User: The target is dihydroneopterin triphosphate diphosphatase.

Target sequence: MPKPPKIPQSVLVIIHTPALDVLLLERADHAAFWQSVTGSKDRLDEPLADTAVREVGEETGIMIGGALVPRSALFDWQYSIDYEIYPEFRYRYEAGVLYNTEHWFSLQVPERIDVSLAPREHTAYMWLPYEEAASRCFSSSNADAILQLPRRLAARPIDPQSGQLAGERGQ

Starting nanobody, numbered sequentially along the chain: QVQLQESGGGLVQAGGSLRLSCKASGISFSLSSMTWYRQAPGKERELVALILFSRYRETVDSVKGRFTISRDNVQNTVYLEMNNLKPEDTAVYYCNAFDDRPPVDYWGQGTQVTVSS

Computed backbone of the complex, before any changes:
């Protein structure tokens, strides 16, 4: 069956421990190139947080919303970047689409956990302290997001009634 | 619009040295990650060395200690310094740029390296 056009809205999810170890995944299509979880919406009406939950589950096996990693562990930075889709790759999208918007999230997990990879997408994983992780990313924007992690987490509001971090954008 | 132009290949005796260059245009070179691959006749294309935008670099075990990758962000050029060349290093060497977003490959035309015994 023909694939539907790609949706030009995507997520980047920086998966980290409380100690700021960051998970990197090795691309199956480019050996030795490491990245965070990323992926596009499946439907135009899919909430971005649901895209993040789905992509994390698909790429790492991490079940956001379970006992180990609650939904509140997913932090929407309410920040995005735009990048131009090069003309030779616009055929993947609806006519007239020129830019992709990538929305940035972080996900806190309790420790350096084992993950289950999607081998057609990624072939290995590793945990590194966040500055080292940034230096190992093939993508400069991914590295920039990782380097912002301490600042983004420090700015996260705390829910005064629960004592939990606020900022979850579940839908 | 991206163009990668390799140079520096040729015929060399075993034990000799060559320096390959790859000049890039049409990309934000200082933000791009660059790779050298090679393909010998009848074999699959294989990774040789990479250098990320961060200047992190890596070479495969078979050339470790003999090949060095480097970059010059002023000249938009990546280099592969090849020392103590062996006949099994004979191949077409390709420069590759992997763009940031979208994540796509750009390839040069390749340069032949032939190492005689």
């Amino acid at each position: 069956m023909p694939k539907p056009p790609k949706i030009p809205q995507s997520v980047l999810v920086i998966i980290h421990t409380p100690a700021l170890d960051v998970l990197l995944l090795e691309r199956a299509d480019h050996a030795a190139f490491w990245q965070s979880v990323t992926g596009s919406k499946d439907r135009l009406d899919e909430p971005l947080a649901d895209t993040a939950v789905r992509e994390v589950g698909e790429e790492t096996g991490i079940m956001i919303g379970g006992a180990l990693v609650p939904r509140s562990a997913l932090f929407d930075w309410q920040y995005s970047i735009d990048y131009e889709i090069y003309p030779e790759f616009r055929y993947r999208y609806e006519a007239g689409v020129l830019y992709n918007t990538e929305h940035w999230f972080s996900l806190q997990v309790p420790e350096r956990i084992d993950v289950s990879l999607a081998p057609r997408e990624h072939t290995a994983y590793m945990w590194l302290p966040y500055e080292e992780a940034a230096s190992r990313c093939f993508s400069s924007s991914n590295a920039d997001a990782i380097l912002q992690l301490p600042r983004r987490l420090a700015a996260r509001p705390i829910d005064p009634q629960s004592g939990q971090l606020a900022g979850e954008r579940g839908q | 619009q991206v163009q990668l132009q390799e140079s520096g290949g040729g015929l060399v005796q075993a034990g000799g040295s060559l320096r390959l260059s790859c000049k890039a245009s049409g990309i934000s070179f200082s933000l791009s990650s660059m790779t050298w691959y090679r393909q010998a006749p009848g074999k699959e294309r294989e990774l040789v060395a990479l250098i990320l935008f961060s200047r992190y670099r890596e070479t495969v075990d078979s050339v470790k200690g003999r090949f060095t990758i480097s970059r010059d962000n002023v000249q938009n050029t990546v280099y592969l310094e090849m020392n103590n060349l062996k006949p099994e290093d004979t191949a077409v060497y390709y420069c590759n740029a992997f763009d940031d977003r979208p994540p796509v490959d750009y390839w040069g035309q390749g340069t032949q390296v032939t190492v005689s015994s």

Advisor: All structures and effects described here are computed predictions, and none has been confirmed by experiment.

User: What does S32G, in the binder's CDR1, do?

Advisor: It is predicted to destabilize the complex, so the parent sequence stays. Neither serine nor glycine makes steady contact with the target here. Elsewhere, binder L31 leaves target S140, and binder D100 loses hydrogen bonds to S140 and the S141 backbone. Glycine may loosen the loop, though that is only an inference.

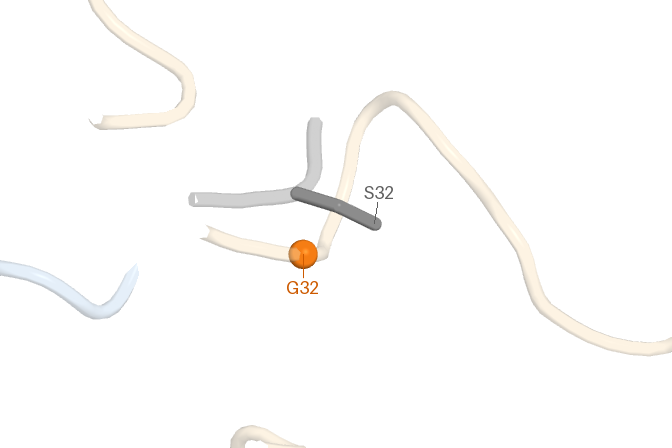
S32G, with no target residue near enough to draw; close-ups show the old side chain in gray, the new one in orange and target residues in blue. The close-ups each come from a single predicted structure, whose polar contacts are dashed; the description keeps to bonds found in a majority of the models.

User: What about R101Y, in CDR3?

Advisor: The mutant is about as likely to bind as the parent sequence, by the model, and is not kept. Arginine rests against target Y83 and E102, forming a salt bridge with the latter. Tyrosine keeps only the Y83 contact, which suggests that the charge pair is dispensable.

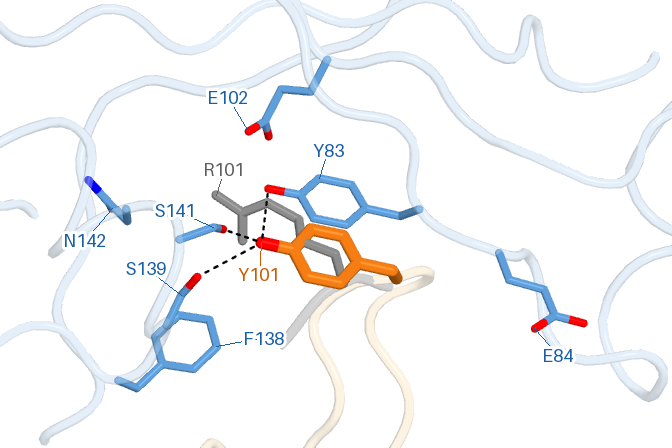
R101Y with target Y83, E102 and neighboring residues.

User: And L50P, at the edge of CDR2?

Advisor: Predicted stability is essentially unchanged, and the leucine stays. It lies against target A32 and F33, which the shorter proline only grazes. Binder L52 picks up contact with F33, perhaps making up the difference.

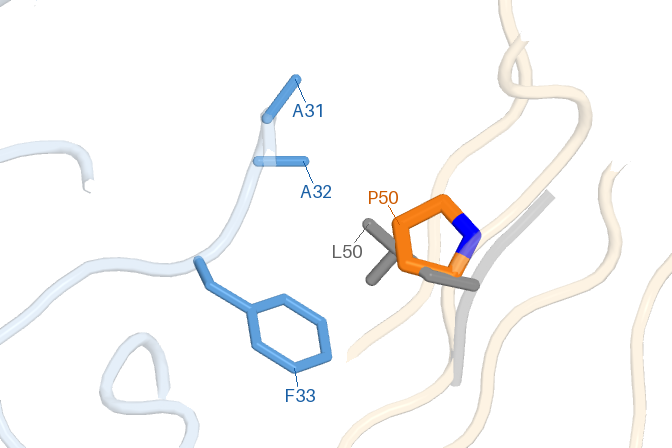
L50P with target A31, A32 and F33.

User: What happens when S32G is combined with P102Q in CDR3?

Advisor: This mutant is less likely to bind, by the model, and is set aside. Binder position 32 still has no steady partner. Proline at 102 sits against target Y83, whereas glutamine lies against Y86 and F89, and the salt bridge from binder R101 disappears. S32G is unfavorable alone and could account for the loss, so this says little about the glutamine.

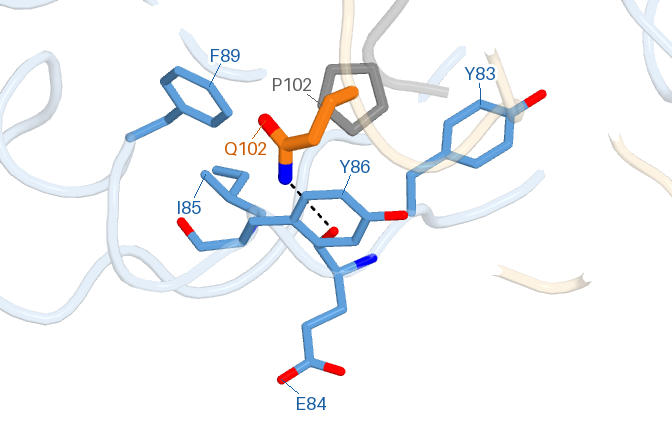
P102Q with target Y83, E84, I85, Y86 and F89.

User: How does V104H, also in CDR3, fare?

Advisor: It is predicted to stabilize the complex, and the mutant becomes the parent sequence. Valine and histidine both contact target Y86 and F89, but a flat imidazole ring may fit those aromatic side chains better. The surrounding loop adjusts too: binder P102 reaches F89, and binder D100 moves from target S139 to F138.

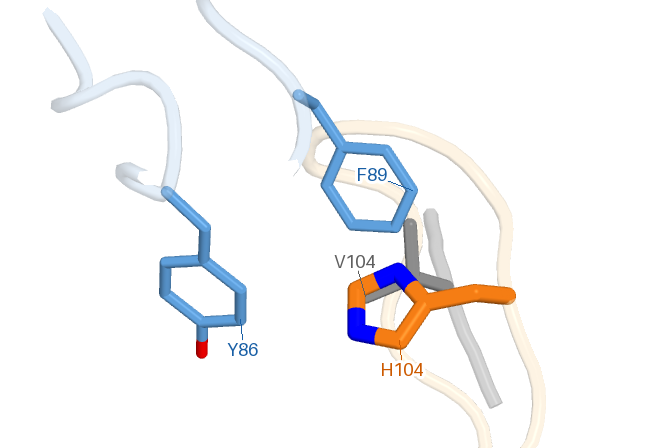
V104H with target Y86 and F89.

User: What about F98H, earlier in that loop?

Advisor: By the model, it makes the nanobody less likely to bind, so F98 stays. Phenylalanine nestles among target R27, H30, F33 and F138. Histidine holds on to F33 and F138 but loses R27 and H30. A smaller, more polar ring probably fills this partly hydrophobic site less well, and new hydrogen bonds from binder D100 do not rescue it.

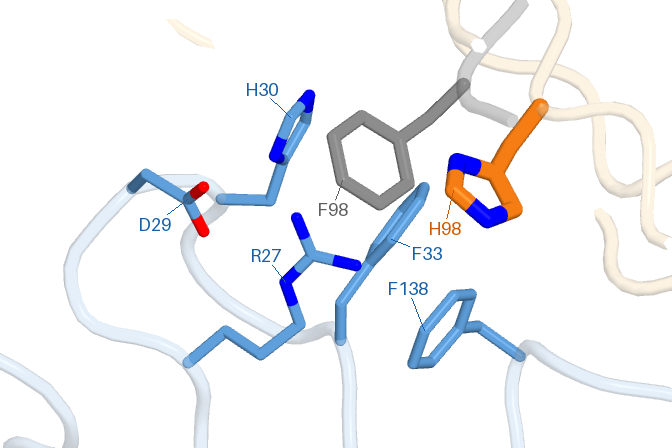
F98H with target R27, D29, H30, F33 and F138.

User: What do L31N in CDR1 and D105L in CDR3 do together?

Advisor: The pair is predicted to destabilize the complex and is dropped. Binder L31 rests on target S140, which asparagine hardly reaches. Binder D105 hydrogen-bonds to target H30; leucine cannot, and instead lies against H30 and F33. Binder F98 also loses touch with R27 and H30, possibly crowded by the new leucine. Neither mutation appears alone, so their effects cannot be separated.

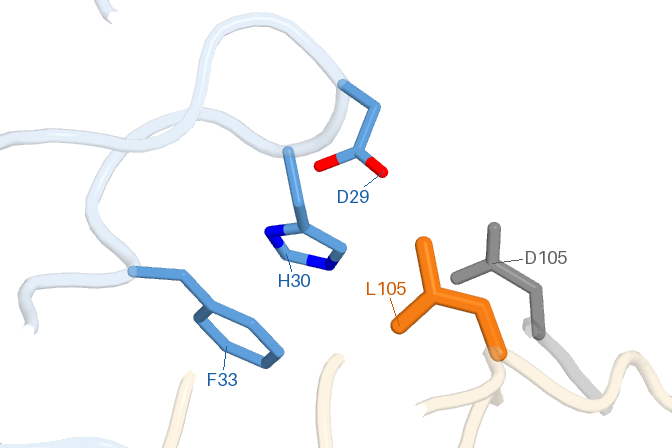
D105L with target D29, H30 and F33.

User: And L52I, in CDR2?

Advisor: The model makes this mutant much less likely to bind, and the parent sequence stands. Leucine contacts target F33, R136 and F138, while isoleucine loses F33. Binder S33 and S54 also lose their packing against target F138 and S135, respectively. The two side chains are equally large and similarly hydrophobic, so shape is the likely cause: isoleucine branches closer to the backbone and may not fit the same space.

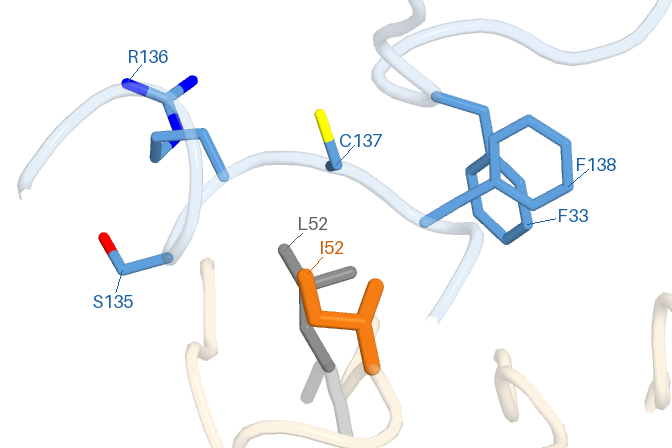
L52I with target F33, S135, R136, C137 and F138.

User: What does P102Q do by itself, with H104 in place?

Advisor: It is predicted to stabilize the complex, and it is carried forward. In the parent sequence, proline only leans on target F89. Glutamine lies against both Y86 and F89 and hydrogen-bonds to the backbone of target E84 and Y86, while its own backbone bonds to target R92. A long side chain ending in an amide seems well suited to this loop's exposed backbone. The earlier mutant with this glutamine carried G32 and lacked H104, and either difference could explain the contrast.

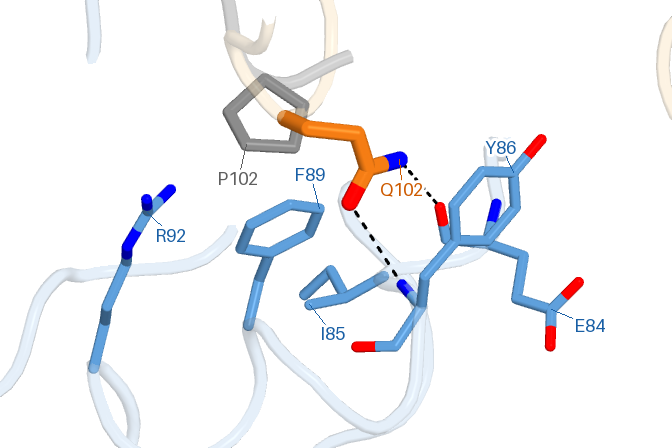
P102Q with target E84, I85, Y86, F89 and R92.

User: What about S54T in CDR2 together with F98H?

Advisor: A large destabilization is predicted, so neither is adopted. Threonine keeps the serine's hydrogen bond to the backbone of target S135, though not its packing there. H98 again loses target R27 and H30. Its earlier result makes histidine the likelier cause, but this mutant alone cannot settle that.

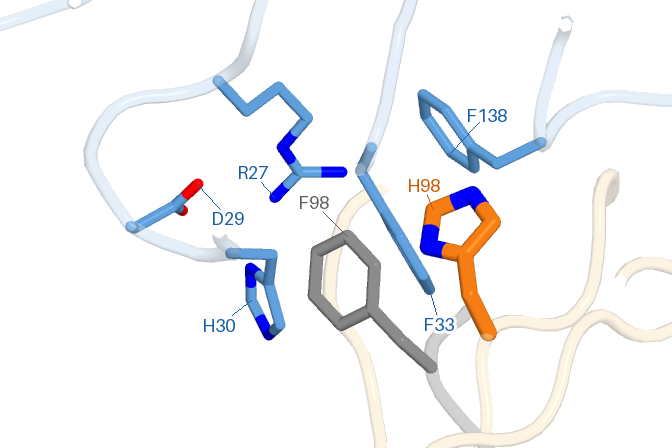
F98H, from the mutant that also carries S54T, with target R27, D29, H30, F33 and F138.

User: And if F98H is paired with Y56F, in CDR2?

Advisor: That mutant is far less likely to bind, by the model, and is also discarded. Binder Y56 both lies against target R136 and hydrogen-bonds to it. Phenylalanine, lacking the hydroxyl, keeps only the packing. H98 gives up the same contacts as before, so the value of the hydroxyl remains unclear.

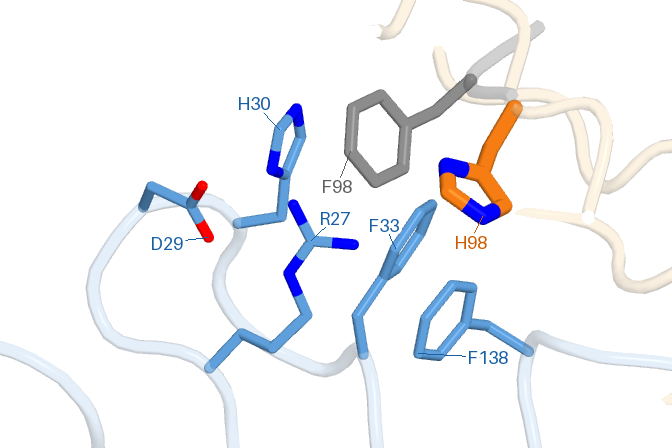
F98H, from the mutant that also carries Y56F, with target R27, D29, H30, F33 and F138.

User: What does F98H alone do in the current parent sequence?

Advisor: It is predicted to destabilize the complex severely, and F98 is retained. Once more, histidine touches target F33 and F138 without reaching R27 or H30, and binder D100 slips off F138. This mutation is enough to produce a large loss, so the two preceding mutants are no evidence against S54T or Y56F.

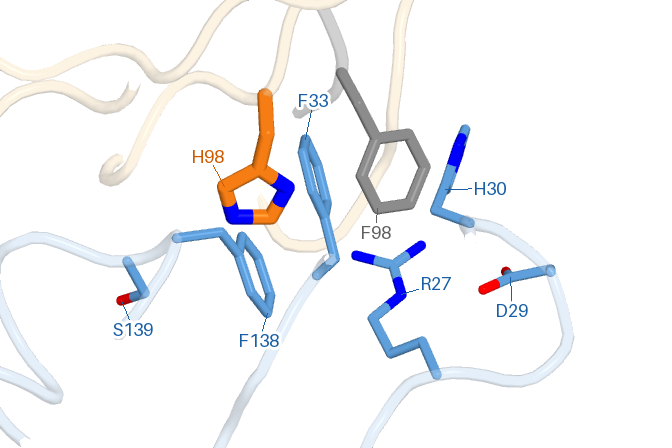
F98H with target R27, D29, H30, F33, F138 and S139.

User: How about L31T and S33L, both in CDR1?

Advisor: Together they leave the nanobody much less likely to bind, by the model, and are not kept. Threonine at 31 scarcely reaches target S140, where leucine rests. Binder S33 sits against target F138 and hydrogen-bonds to its backbone; leucine gives that up and contacts target F33. Binder F98 also loses target R27, and binder Q102 loses its bond to target E84. Added bulk at 33 may displace CDR3, but the shorter side chain at 31 could matter as well.

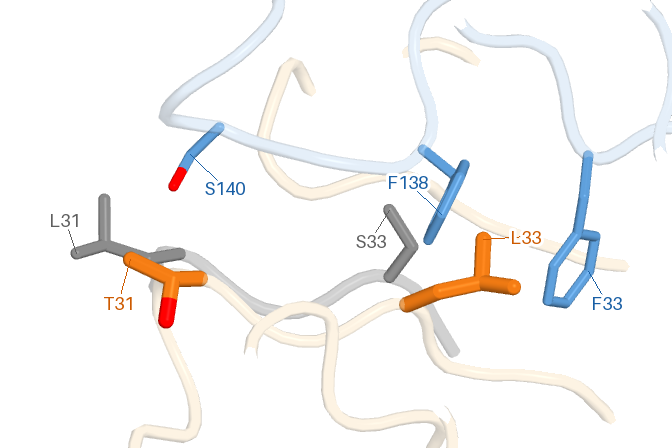
S33L and L31T with target F33, F138 and S140.

User: What does S54T do on its own?

Advisor: Predicted stability hardly moves, and the parent sequence keeps its serine. Here threonine preserves both the packing against target S135 and the hydrogen bond to its backbone. Either small hydroxyl side chain appears to serve.

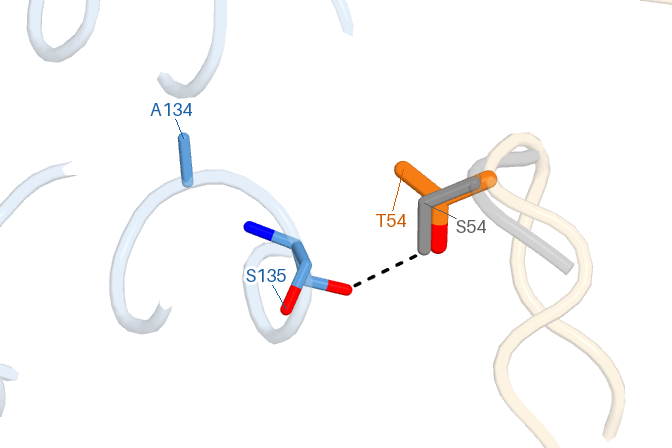
S54T with target A134 and S135.

User: What about R57T in CDR2 with P103D in CDR3?

Advisor: This mutant is more likely to bind, by the model, and becomes the parent sequence. Binder position 57 has no steady target contact before or after. Proline at 103 only brushes target R92, and aspartate brushes both K6 and R92. Binder L50 also regains contact with target A32 and F33, but that happens with S54T too, without benefit. An acid near these basic residues, along with the removal of a positive charge, might improve the electrostatics. Still, the direct contacts explain little, and neither mutation can be credited separately.

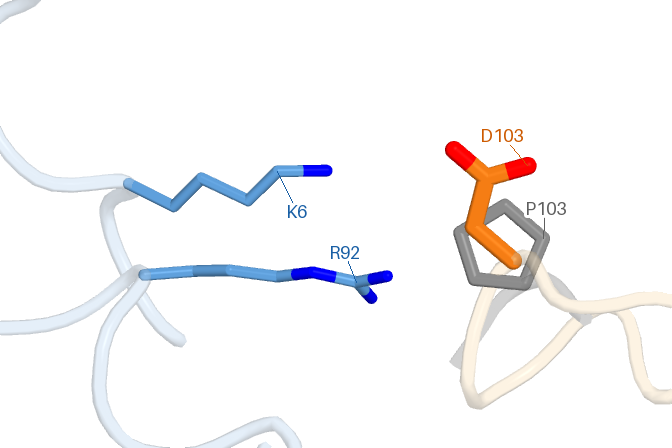
P103D with target K6 and R92.

User: And S33A, in CDR1?

Advisor: The model finds it neither more nor less likely to bind to any clear degree, so serine stays. Alanine gives up the packing and backbone hydrogen bond at target F138 and touches target F33 instead. That bond therefore seems expendable. If S33L contributes to the earlier loss, its size is a likelier reason than the missing hydroxyl.

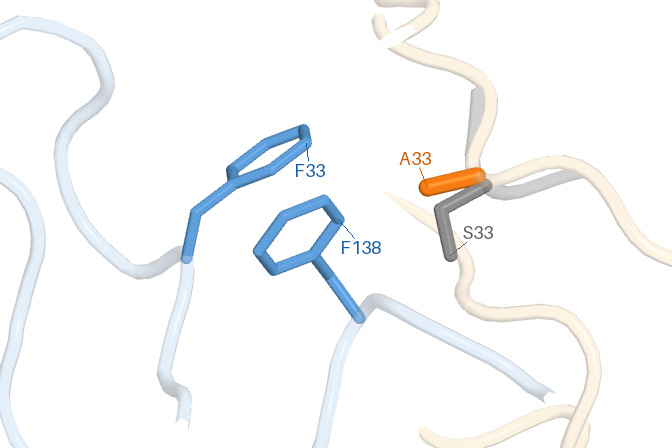
S33A with target F33 and F138.

User: What does F98L, in CDR3, do?

Advisor: It is predicted to destabilize the complex strongly, and the parent sequence is unchanged. Leucine reaches the same target residues as phenylalanine, R27, H30, F33 and F138, so the contacts do not readily explain the drop, although binder R101 loses a hydrogen bond to target S141. Histidine offers a ring and leucine offers hydrophobicity, yet both fall short. The site probably needs the combination found in a large, flat, nonpolar ring.

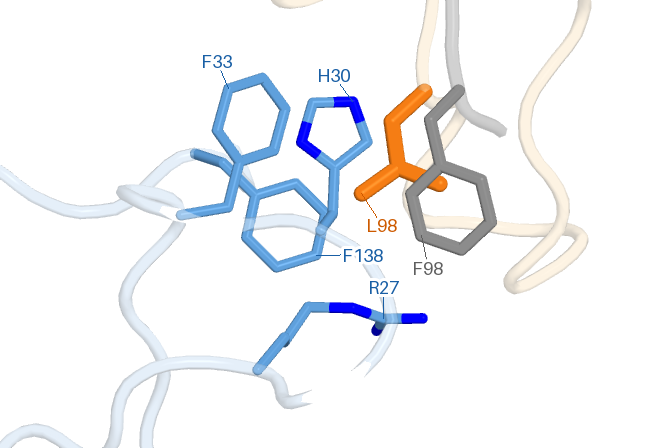
F98L with target R27, H30, F33 and F138.

User: Which design is best overall?

Advisor: It is the one carrying R57T, P102Q, P103D and V104H. By the model, it is far more likely to bind than the starting nanobody, and its interface is predicted with confidence.

Its sequence is: QVQLQESGGGLVQAGGSLRLSCKASGISFSLSSMTWYRQAPGKERELVALILFSRYTETVDSVKGRFTISRDNVQNTVYLEMNNLKPEDTAVYYCNAFDDRQDHDYWGQGTQVTVSS

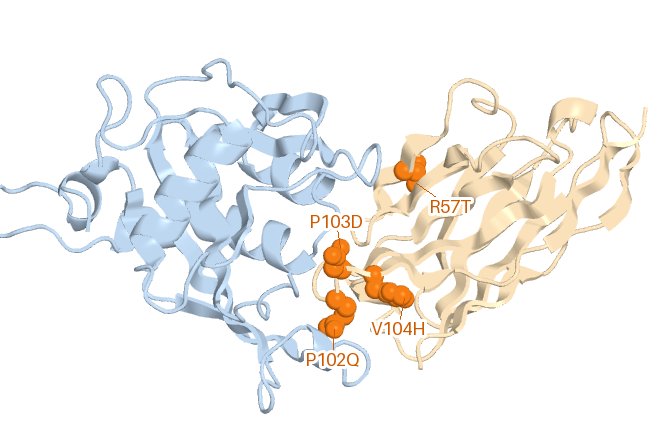
The whole final complex, with the target in pale blue, the binder in pale orange and side chains that differ from the start as orange spheres.

User: What does this target want from a binder?

Advisor: The predictions favor a closely fitted hydrophobic core around target F33 and F138, with phenylalanine at binder position 98 and leucine at 52. Along target E84 to R92, they favor polar side chains that can also lie against the aromatic Y86 and F89: glutamine at 102, which bonds to the target's backbone, and histidine at 104. T57 and D103 are favored as a pair.

Binder F53 covers target F138 to S140 and A143, while binder Y56 and E58 engage target R136, though none of these is varied alone. Binder L31 against target S140 and binder D105 bonded to target H30 seem worth keeping, with the caution that the evidence comes from double mutants. There is more freedom at binder position 33 for serine or alanine, at 54 for serine or threonine and, in the starting design, at 50 for proline and 101 for tyrosine.

The predictions argue against histidine or leucine at 98, isoleucine at 52, glycine at 32 and, less certainly, a bulky side chain at 33.